A helical minibinder against a DUF2231 domain-containing protein

The starting design was a 67-residue minibinder that laid two helices across a largely helical surface of its target, a DUF2231 domain-containing protein from Nocardiaceae.

Target sequence: MTIKQALDSLETASFLDGPSDAIHGVLAPAVADSAVGSALHGRWIGHPIHPALVTVTIGSWTSAVALDLVKNQSRAAKIVVALGLASAPPAIATGWADWSTMNTVQRRVGIIHAASNATGVFLFLGSYLRRRKQTDGVAKALAAAGLAAAGLGGLIGGHLAYSTPGSEAESEARHRLPS

Starting binder sequence: DDKDARVVALMLRADFLTYILQQEAAEKYLEKKEKHGVSDDDELDFIFNLYAIPIIVHFSFVIDVIN

This is the structural model for those sequences.
């Protein structure tokens, strides 16, 4: 099984449709045609906000793990763990707003993406809380595991954005190609 | 303190640069997909490049923090 085939298989996770429909039923009306929905989608700046926020979260956490490998940089690592955690709430909010406009297949992939990222957030939170006392091997292991979960979330998010049926990229590509 | 503020500023700069470079890569990939089509190998190469950009930029950030 290739990586592409594994990512495509997430689209068939129909057991998620019950929970997905329940969440969508709450979020879609709250986001649709509202000033809050417009702000969360980044319509006021002309660009999606969620990818930019995720870049801050994942980039900061990538650097945290890298700094954990360097002597005498435990304070810098703690700071950038915190920066990733501070950027996570708006990344989560914008992610759910984007998710609320998706079709059933996209929502399956999106929930798995969210679960992977949530795992990463909790692992980094645990790492940060431990770093408040002292940065030890456990704090570094929690960060490494958190980055792995967030990296997996990023891979799934890329599939969701560019390859999942119904994505804007897939819809435009299919309409532009001659049959 | 001043050292902490420097770390935050350098980190945000690295994150912003990563975002710009990734958006440029995505635009090129989407243009290829629309005009020529893409293979499974092309998609995997694109995904790999998306991960390579943050690795390179954050390596530079680590060097800047050390110095």
């Amino acid at each position: 099984m290739t990586i592409k085939q594994a990512l495509d298989s997430l689209e068939t996770a129909s057991f998620l449709d019950g929970p997905s429909d329940a969440i969508h039923g709450v979020l879609a009306p709250a986001v649709a045609d509202s000033a809050v929905g417009s702000a969360l989608h980044g319509r006021w700046i002309g660009h999606p906000i969620h990818p930019a926020l995720v870049t801050v979260t994942i980039g900061s956490w990538t650097s945290a793990v890298a700094l954990d490998l360097v002597k005498n940089q435990s304070r810098a690592a703690k700071i950038v763990v915190a920066l990733g955690l501070a950027s996570a709430p708006p990344a989560i909010a914008t992610g759910w707003a984007d998710w609320s406009t998706m079709n059933t297949v996209q929502r399956r992939v999106g929930i798995i993406h969210a679960a992977s990222n949530a795992t990463g957030v909790f692992l980094f939170l645990g790492s940060y809380l431990r770093r408040r006392k002292q940065t030890d091997g456990v704090a570094k292991a929690l960060a490494a595991a958190g980055l792995a979960a967030a990296g997996l979330g990023g891979l799934i998010g890329g599939h969701l954005a560019y390859s999942t049926p119904g994505s804007e990229a897939e819809s435009e590509a299919r309409h532009r190609l001659p049959s | 303190d001043d050292k902490d503020a420097r770390v935050v500023a350098l980190m945000l700069r690295a994150d912003f640069l990563t975002y710009i470079l990734q958006q440029e890569a995505a635009e090129k990939y989407l243009e290829k997909k629309e005009k020529h089509g893409v293979s499974d190998d092309d998609e995997l190469d694109f995904i790999f490049n998306l991960y390579a950009i943050p690795i390179i930029v954050h390596f530079s950030f680590v060097i800047d923090v050390i110095n």

The binder's first helix ran from a salt bridge between D4 and target R75, past a hydrophobic patch at target I79, V80 and L83, to target Y162. The second came back from target K4, past target L155, G59 and S63, to target L67 and V70. Target residues are marked as such throughout, and all others are the binder's. All structures and binding outcomes here came from computation rather than experiment.

The first mutant was Y51I, on the second helix, where the tyrosine lay against target L155 and hydrogen-bonded to the backbone of target G151. With isoleucine in place, binding was predicted to persist unchanged. I51 still touched target L155 without the hydrogen bond, which suggested that the bond was dispensable. The starting design remained the template, the best design so far and the parent of the next mutant.

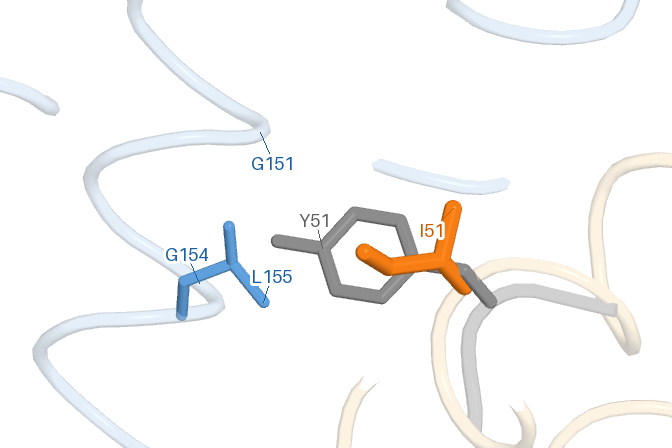
Y51I beside target G151, G154 and L155, with the old side chain in gray, the new one in orange and target residues in blue. Each close-up shows one of several predicted models, with close polar atoms joined by dashes; the text goes by what most predictions agree on, which may be fewer bonds.

F46L replaced a second-helix ring that rested on target Y162. Compared with the template, the mutant ranked about equally for predicted binding and was not kept. Leucine reached the same tyrosine and Y29 joined it, so an aliphatic side chain apparently served as well as an aromatic one.

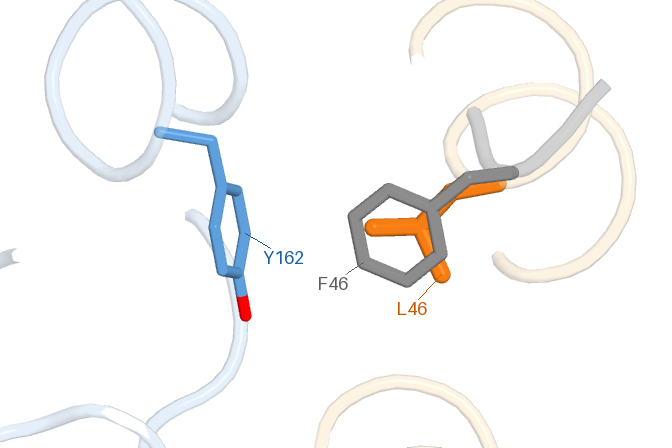
F46L beside target Y162.

The next mutant combined F46L with D15L and K33H on the first helix. D15 had touched target V56 and G59 and hydrogen-bonded to target S60, while K33 had bonded to the backbone of target Y162 and paired with target E170. In sum, the prediction was a setback, and the template stood. The binder could not be placed reliably, leaving no new contacts to interpret. Since F46L alone was tolerated, suspicion fell on the removal of polar groups at 15, the shorter side chain at 33, or the combination.

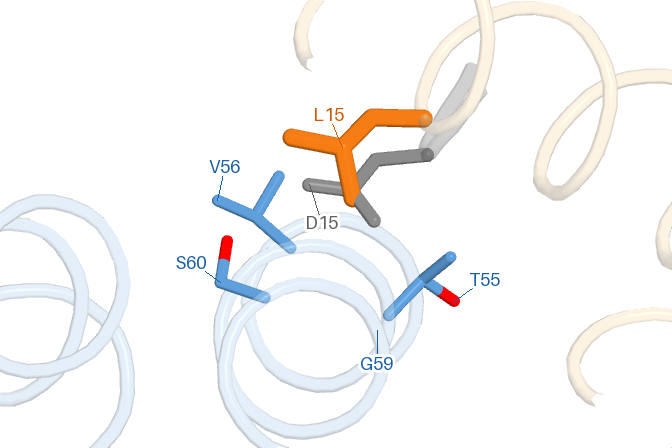
D15L with target T55, V56, G59 and S60.

P54Q changed a proline within the second helix that had no persistent contact with the target. With this substitution, binding was expected to strengthen, and the mutant became the template. Q54 lay against target I58 and hydrogen-bonded to target T62. Farther off, F16 met target V56, and D40 and E43 formed salt bridges with target K4. Glutamine offers both a polar tip and the backbone NH that proline lacks, so the gain may have come from a more regular helix as well as from direct contact.

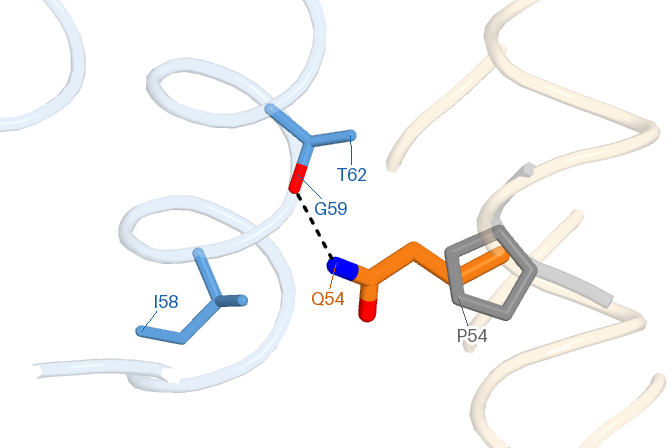
P54Q with target I58, G59 and T62.

M11L, E34Q and F46Y came together. On the first helix, M11 had sat among target S60, S63, V80 and L83, and E34 near the like charge of target E172; F46 had leaned on target Y162. Set against the template, the mutant ranked level for computed binding and was left behind. Q34 hydrogen-bonded to target E172 and R176, and Y46 to target Y162, but L11 no longer reached target S63. Gains and losses may have cancelled, or the new bonds may have offered little over bonds to water.

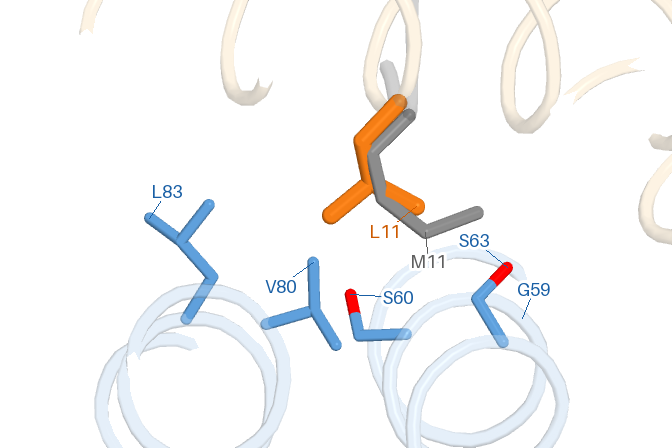
M11L with target G59, S60, S63, V80 and L83.

V8L lengthened a first-helix side chain that only grazed target I79. The computed verdict was a neutral change, and valine stayed. L8 reached target L83 while F16 came away from target V56, so the extra bulk seemed merely to trade hydrophobic contacts.

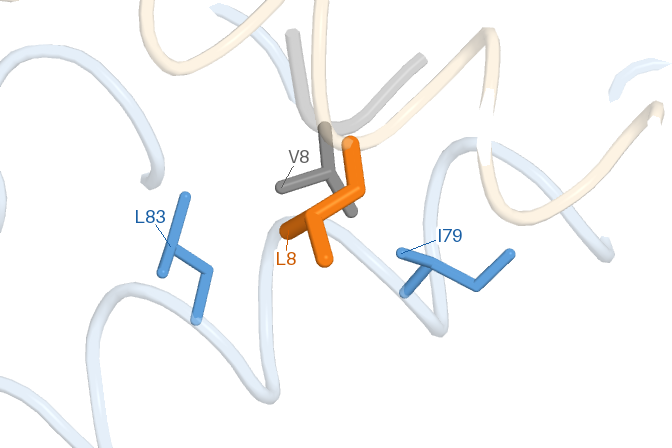
V8L beside target I79 and L83.

D4L, Q22A and D40S altered both helices. D4 and D40 had formed salt bridges with target R75 and K4, respectively, and Q22 had brushed target T55. With these applied, binding was predicted to weaken, and the mutant was dropped. L4 still touched target I79 and S40 still touched target K4, but neither could pair charges, and A22 made no lasting contact. Losing the acids was a plausible cause, although D1 took over the bridge to target R75 and D15 also lost some of its hold. No single substitution could be blamed.

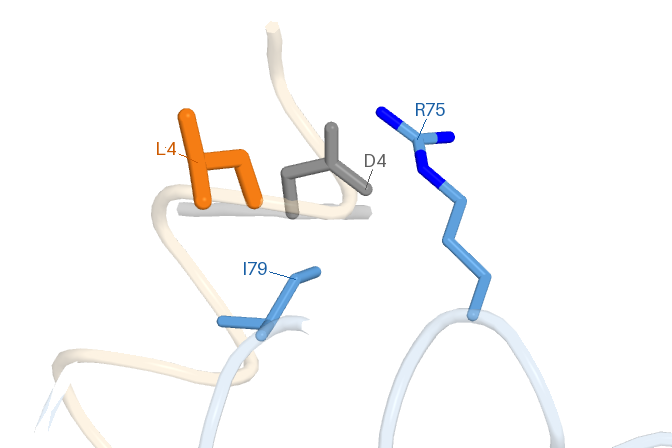
D4L beside target R75 and I79.

Y19V, A26R and K33S all lay on the first helix. Y19 had covered target P51, A52 and T55, A26 had touched target Y162, and K33 had bonded to that tyrosine's backbone while resting on target A169. Benchmarked against the template, the mutant ranked about the same for predicted binding and was not adopted. V19 lost target P51 and S33 lost the backbone bond, whereas R26 hydrogen-bonded to target Y162, and Q22 and Q54 to target T55. The new polar contacts may have made up for the shortened side chains.

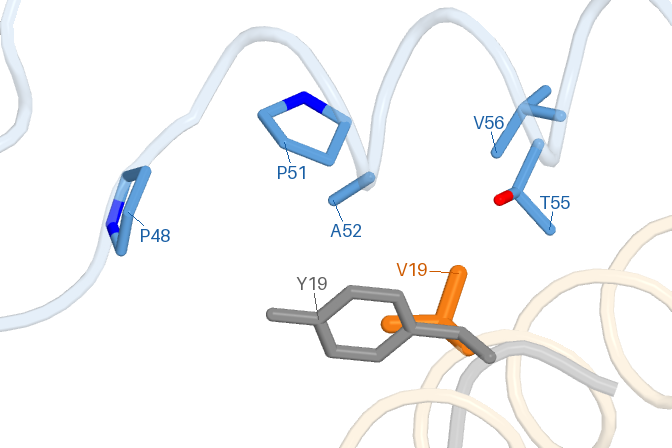
Y19V with target P48, P51, A52, T55 and V56.

I66T came near the binder's C-terminus, where isoleucine touched target V70. The prediction amounted to a neutral change, so the template was unaltered. T66 lay against target Q73 instead, suggesting that this loop could accommodate either a nonpolar or a polar neighbor.

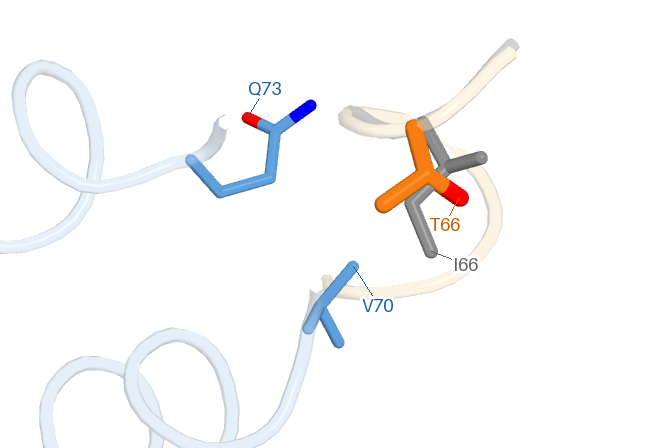
I66T beside target V70 and Q73.

L12F put a ring in place of a first-helix leucine that contacted target L83. With phenylalanine there, binding was expected to hold steady, and the substitution was not retained. F12 only skimmed target L83, and D15 lost its hydrogen bonding to target S60. The contacts did not explain why this cost so little, but they cautioned against treating those bonds as essential.

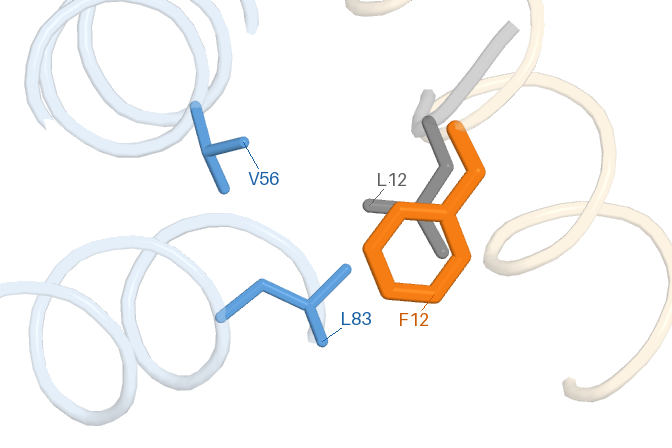
L12F beside target V56 and L83.

F16Y and I47Q were then combined with I66T. F16, on the first helix, had touched target V56; on the second, I47 had lain over target L155 and G158, and I66 against target V70. Relative to the template, this mutant ranked higher for predicted binding, and all three substitutions were carried forward. Q47 preserved the packing and added a hydrogen bond to the backbone of target L155, Y16 had no stable contact, and T66 moved to target Q73. Glycine leaves nearby backbone accessible, which made the Q47 amide an attractive explanation. However, while I66T alone had been neutral, F16Y and I47Q were never separated.

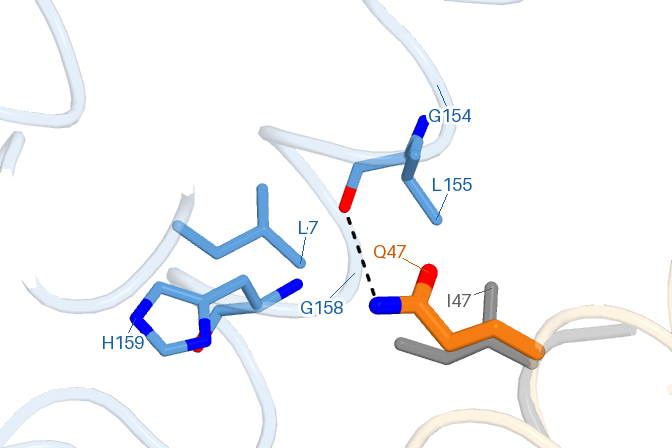
I47Q with target L7, G154, L155, G158 and H159.

D45E extended a second-helix acid that had no regular partner on the target. The modelled result was neutral, and aspartate stayed. E45 found no partner either, as one might expect of a conservative change outside the interface.

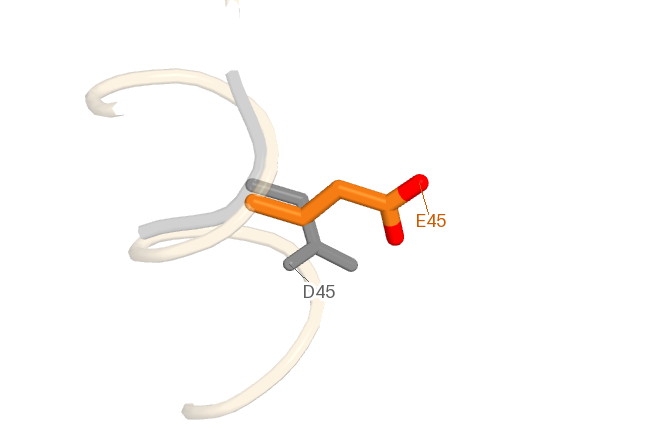
D45E, with no target residue near enough to draw.

R13G removed a first-helix side chain that likewise made no sustained target contact. Without it, predicted binding stayed much the same, and so did the template. G13 gained no contact, and although glycine tends to loosen helices, no such penalty was evident.

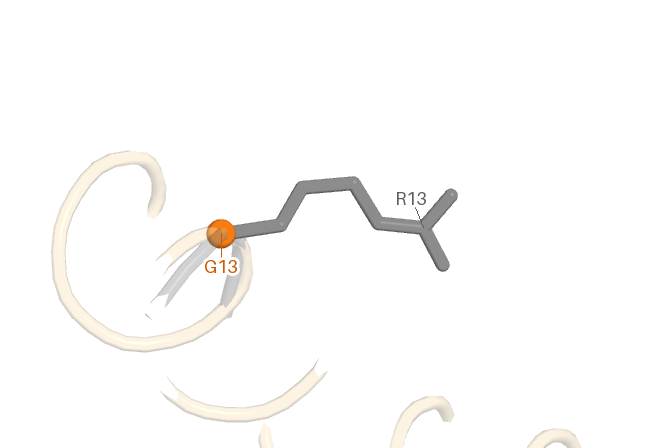
R13G, with no target residue close enough to show.

E34F replaced a glutamate that, in this template, formed a salt bridge with target R176. Beside the template, the mutant ranked equally for computed binding and was set aside. F34 settled on target A173, so nonpolar packing perhaps made up for the lost charge pair.

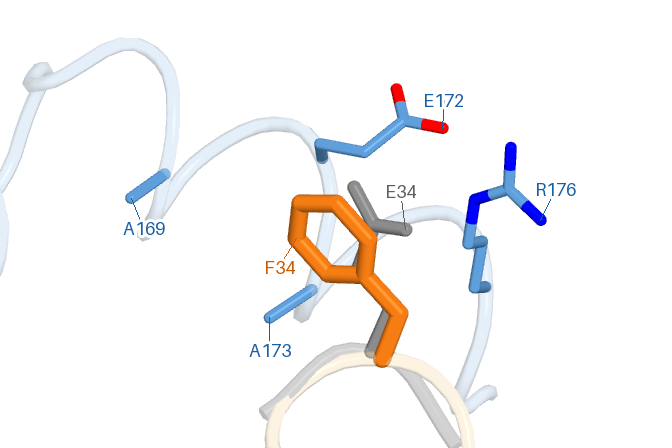
E34F with target A169, E172, A173 and R176.

E43L changed a second-helix glutamate that paired with target K4 and hydrogen-bonded to target H159 and S163. Overall, the predicted effect was neutral, and glutamate was retained. L43 kept only the packing against target K4, while Y29 met target Y162. The polar network may have been worth little more than the cost of stripping water from the acid.

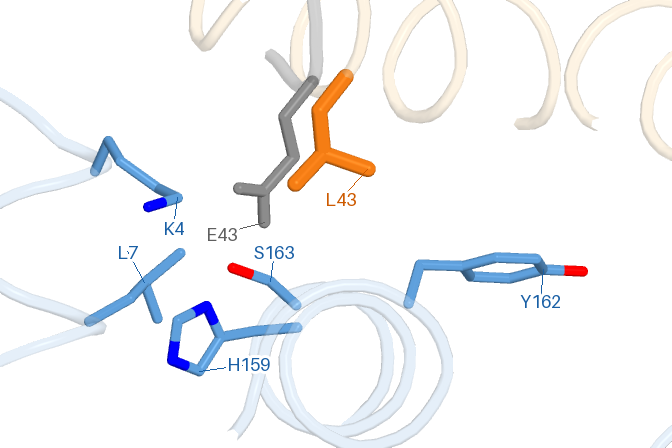
E43L with target K4, L7, H159, Y162 and S163.

H58S shrank a second-helix residue that sat against target G59 and bonded to its backbone. With serine there, binding was predicted to strengthen, and this mutant became the template. S58 tucked against target T62 and S63 and hydrogen-bonded to the latter. Q54 took over the backbone bond to target G59, and F61 reached target V80. The smaller residue probably let the helix seat more closely while still offering a polar partner.

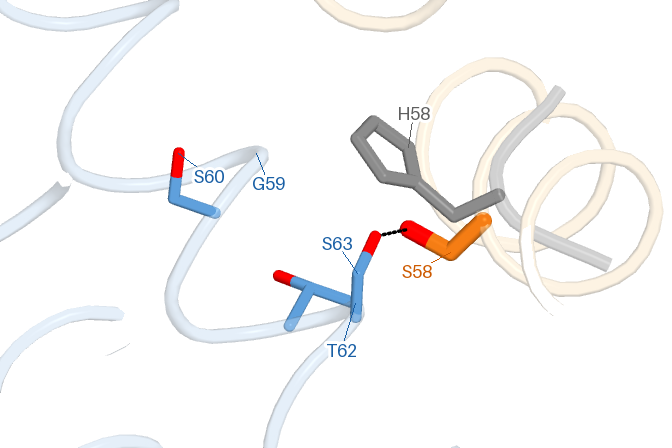
H58S with target G59, S60, T62 and S63.

M11L returned alongside E34Y and F61Y. M11 had contacted target S60, S63, V80 and L83, E34 had touched target A173 and paired with target R176, and F61 had covered target S63, L67 and V80. Against the template, the mutant ranked about level for predicted binding and was not taken up. L11 again lost target S63, Y34 kept the packing without the salt bridge, and Y61 had the same neighbors as before. New packing by V8, F59 and V62 may have balanced the losses.

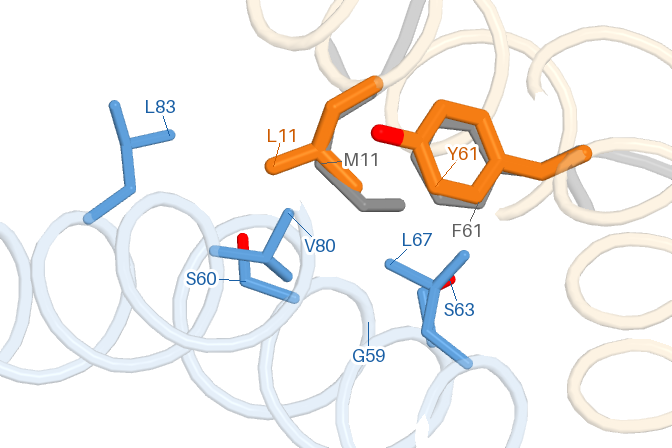
M11L and F61Y with target G59, S60, S63, L67, V80 and L83.

The best design overall carried F16Y, I47Q, P54Q, H58S and I66T. It ranked far above the start for predicted binding, and its interface was modelled with confidence.

Final binder sequence: DDKDARVVALMLRADYLTYILQQEAAEKYLEKKEKHGVSDDDELDFQFNLYAIQIIVSFSFVIDVTN

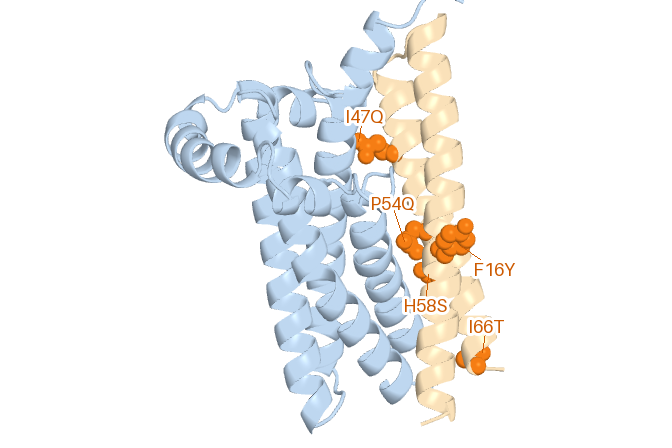
The final complex, with the target in pale blue, the binder in pale orange and side chains that differ from the start as orange spheres.

For this target, the predictions most clearly favored uncharged polar residues where the binder's second helix crossed target G59, T62 and S63: glutamine rather than proline at 54, and a small serine rather than histidine at 58. Glutamine at 47, reaching the backbone of target L155, fitted the same theme, though it was favored only as part of a group. Around these, the modelled interface rested on nonpolar side chains, with V7, M11 and L12 on the patch around target I79, V80 and L83, F61 and V62 on target L67, and L30 and F46 on target Y162.

The predictions also favored keeping acids at 4 and 40, opposite target R75 and K4, and avoiding leucine at 15 together with histidine at 33, although both lessons came from combined substitutions. Positions 34, 43, 46, 51 and 66 tolerated the alternatives tried. Extra bulk at 8 or 12 and changes outside the interface at 13 or 45 brought no predicted benefit.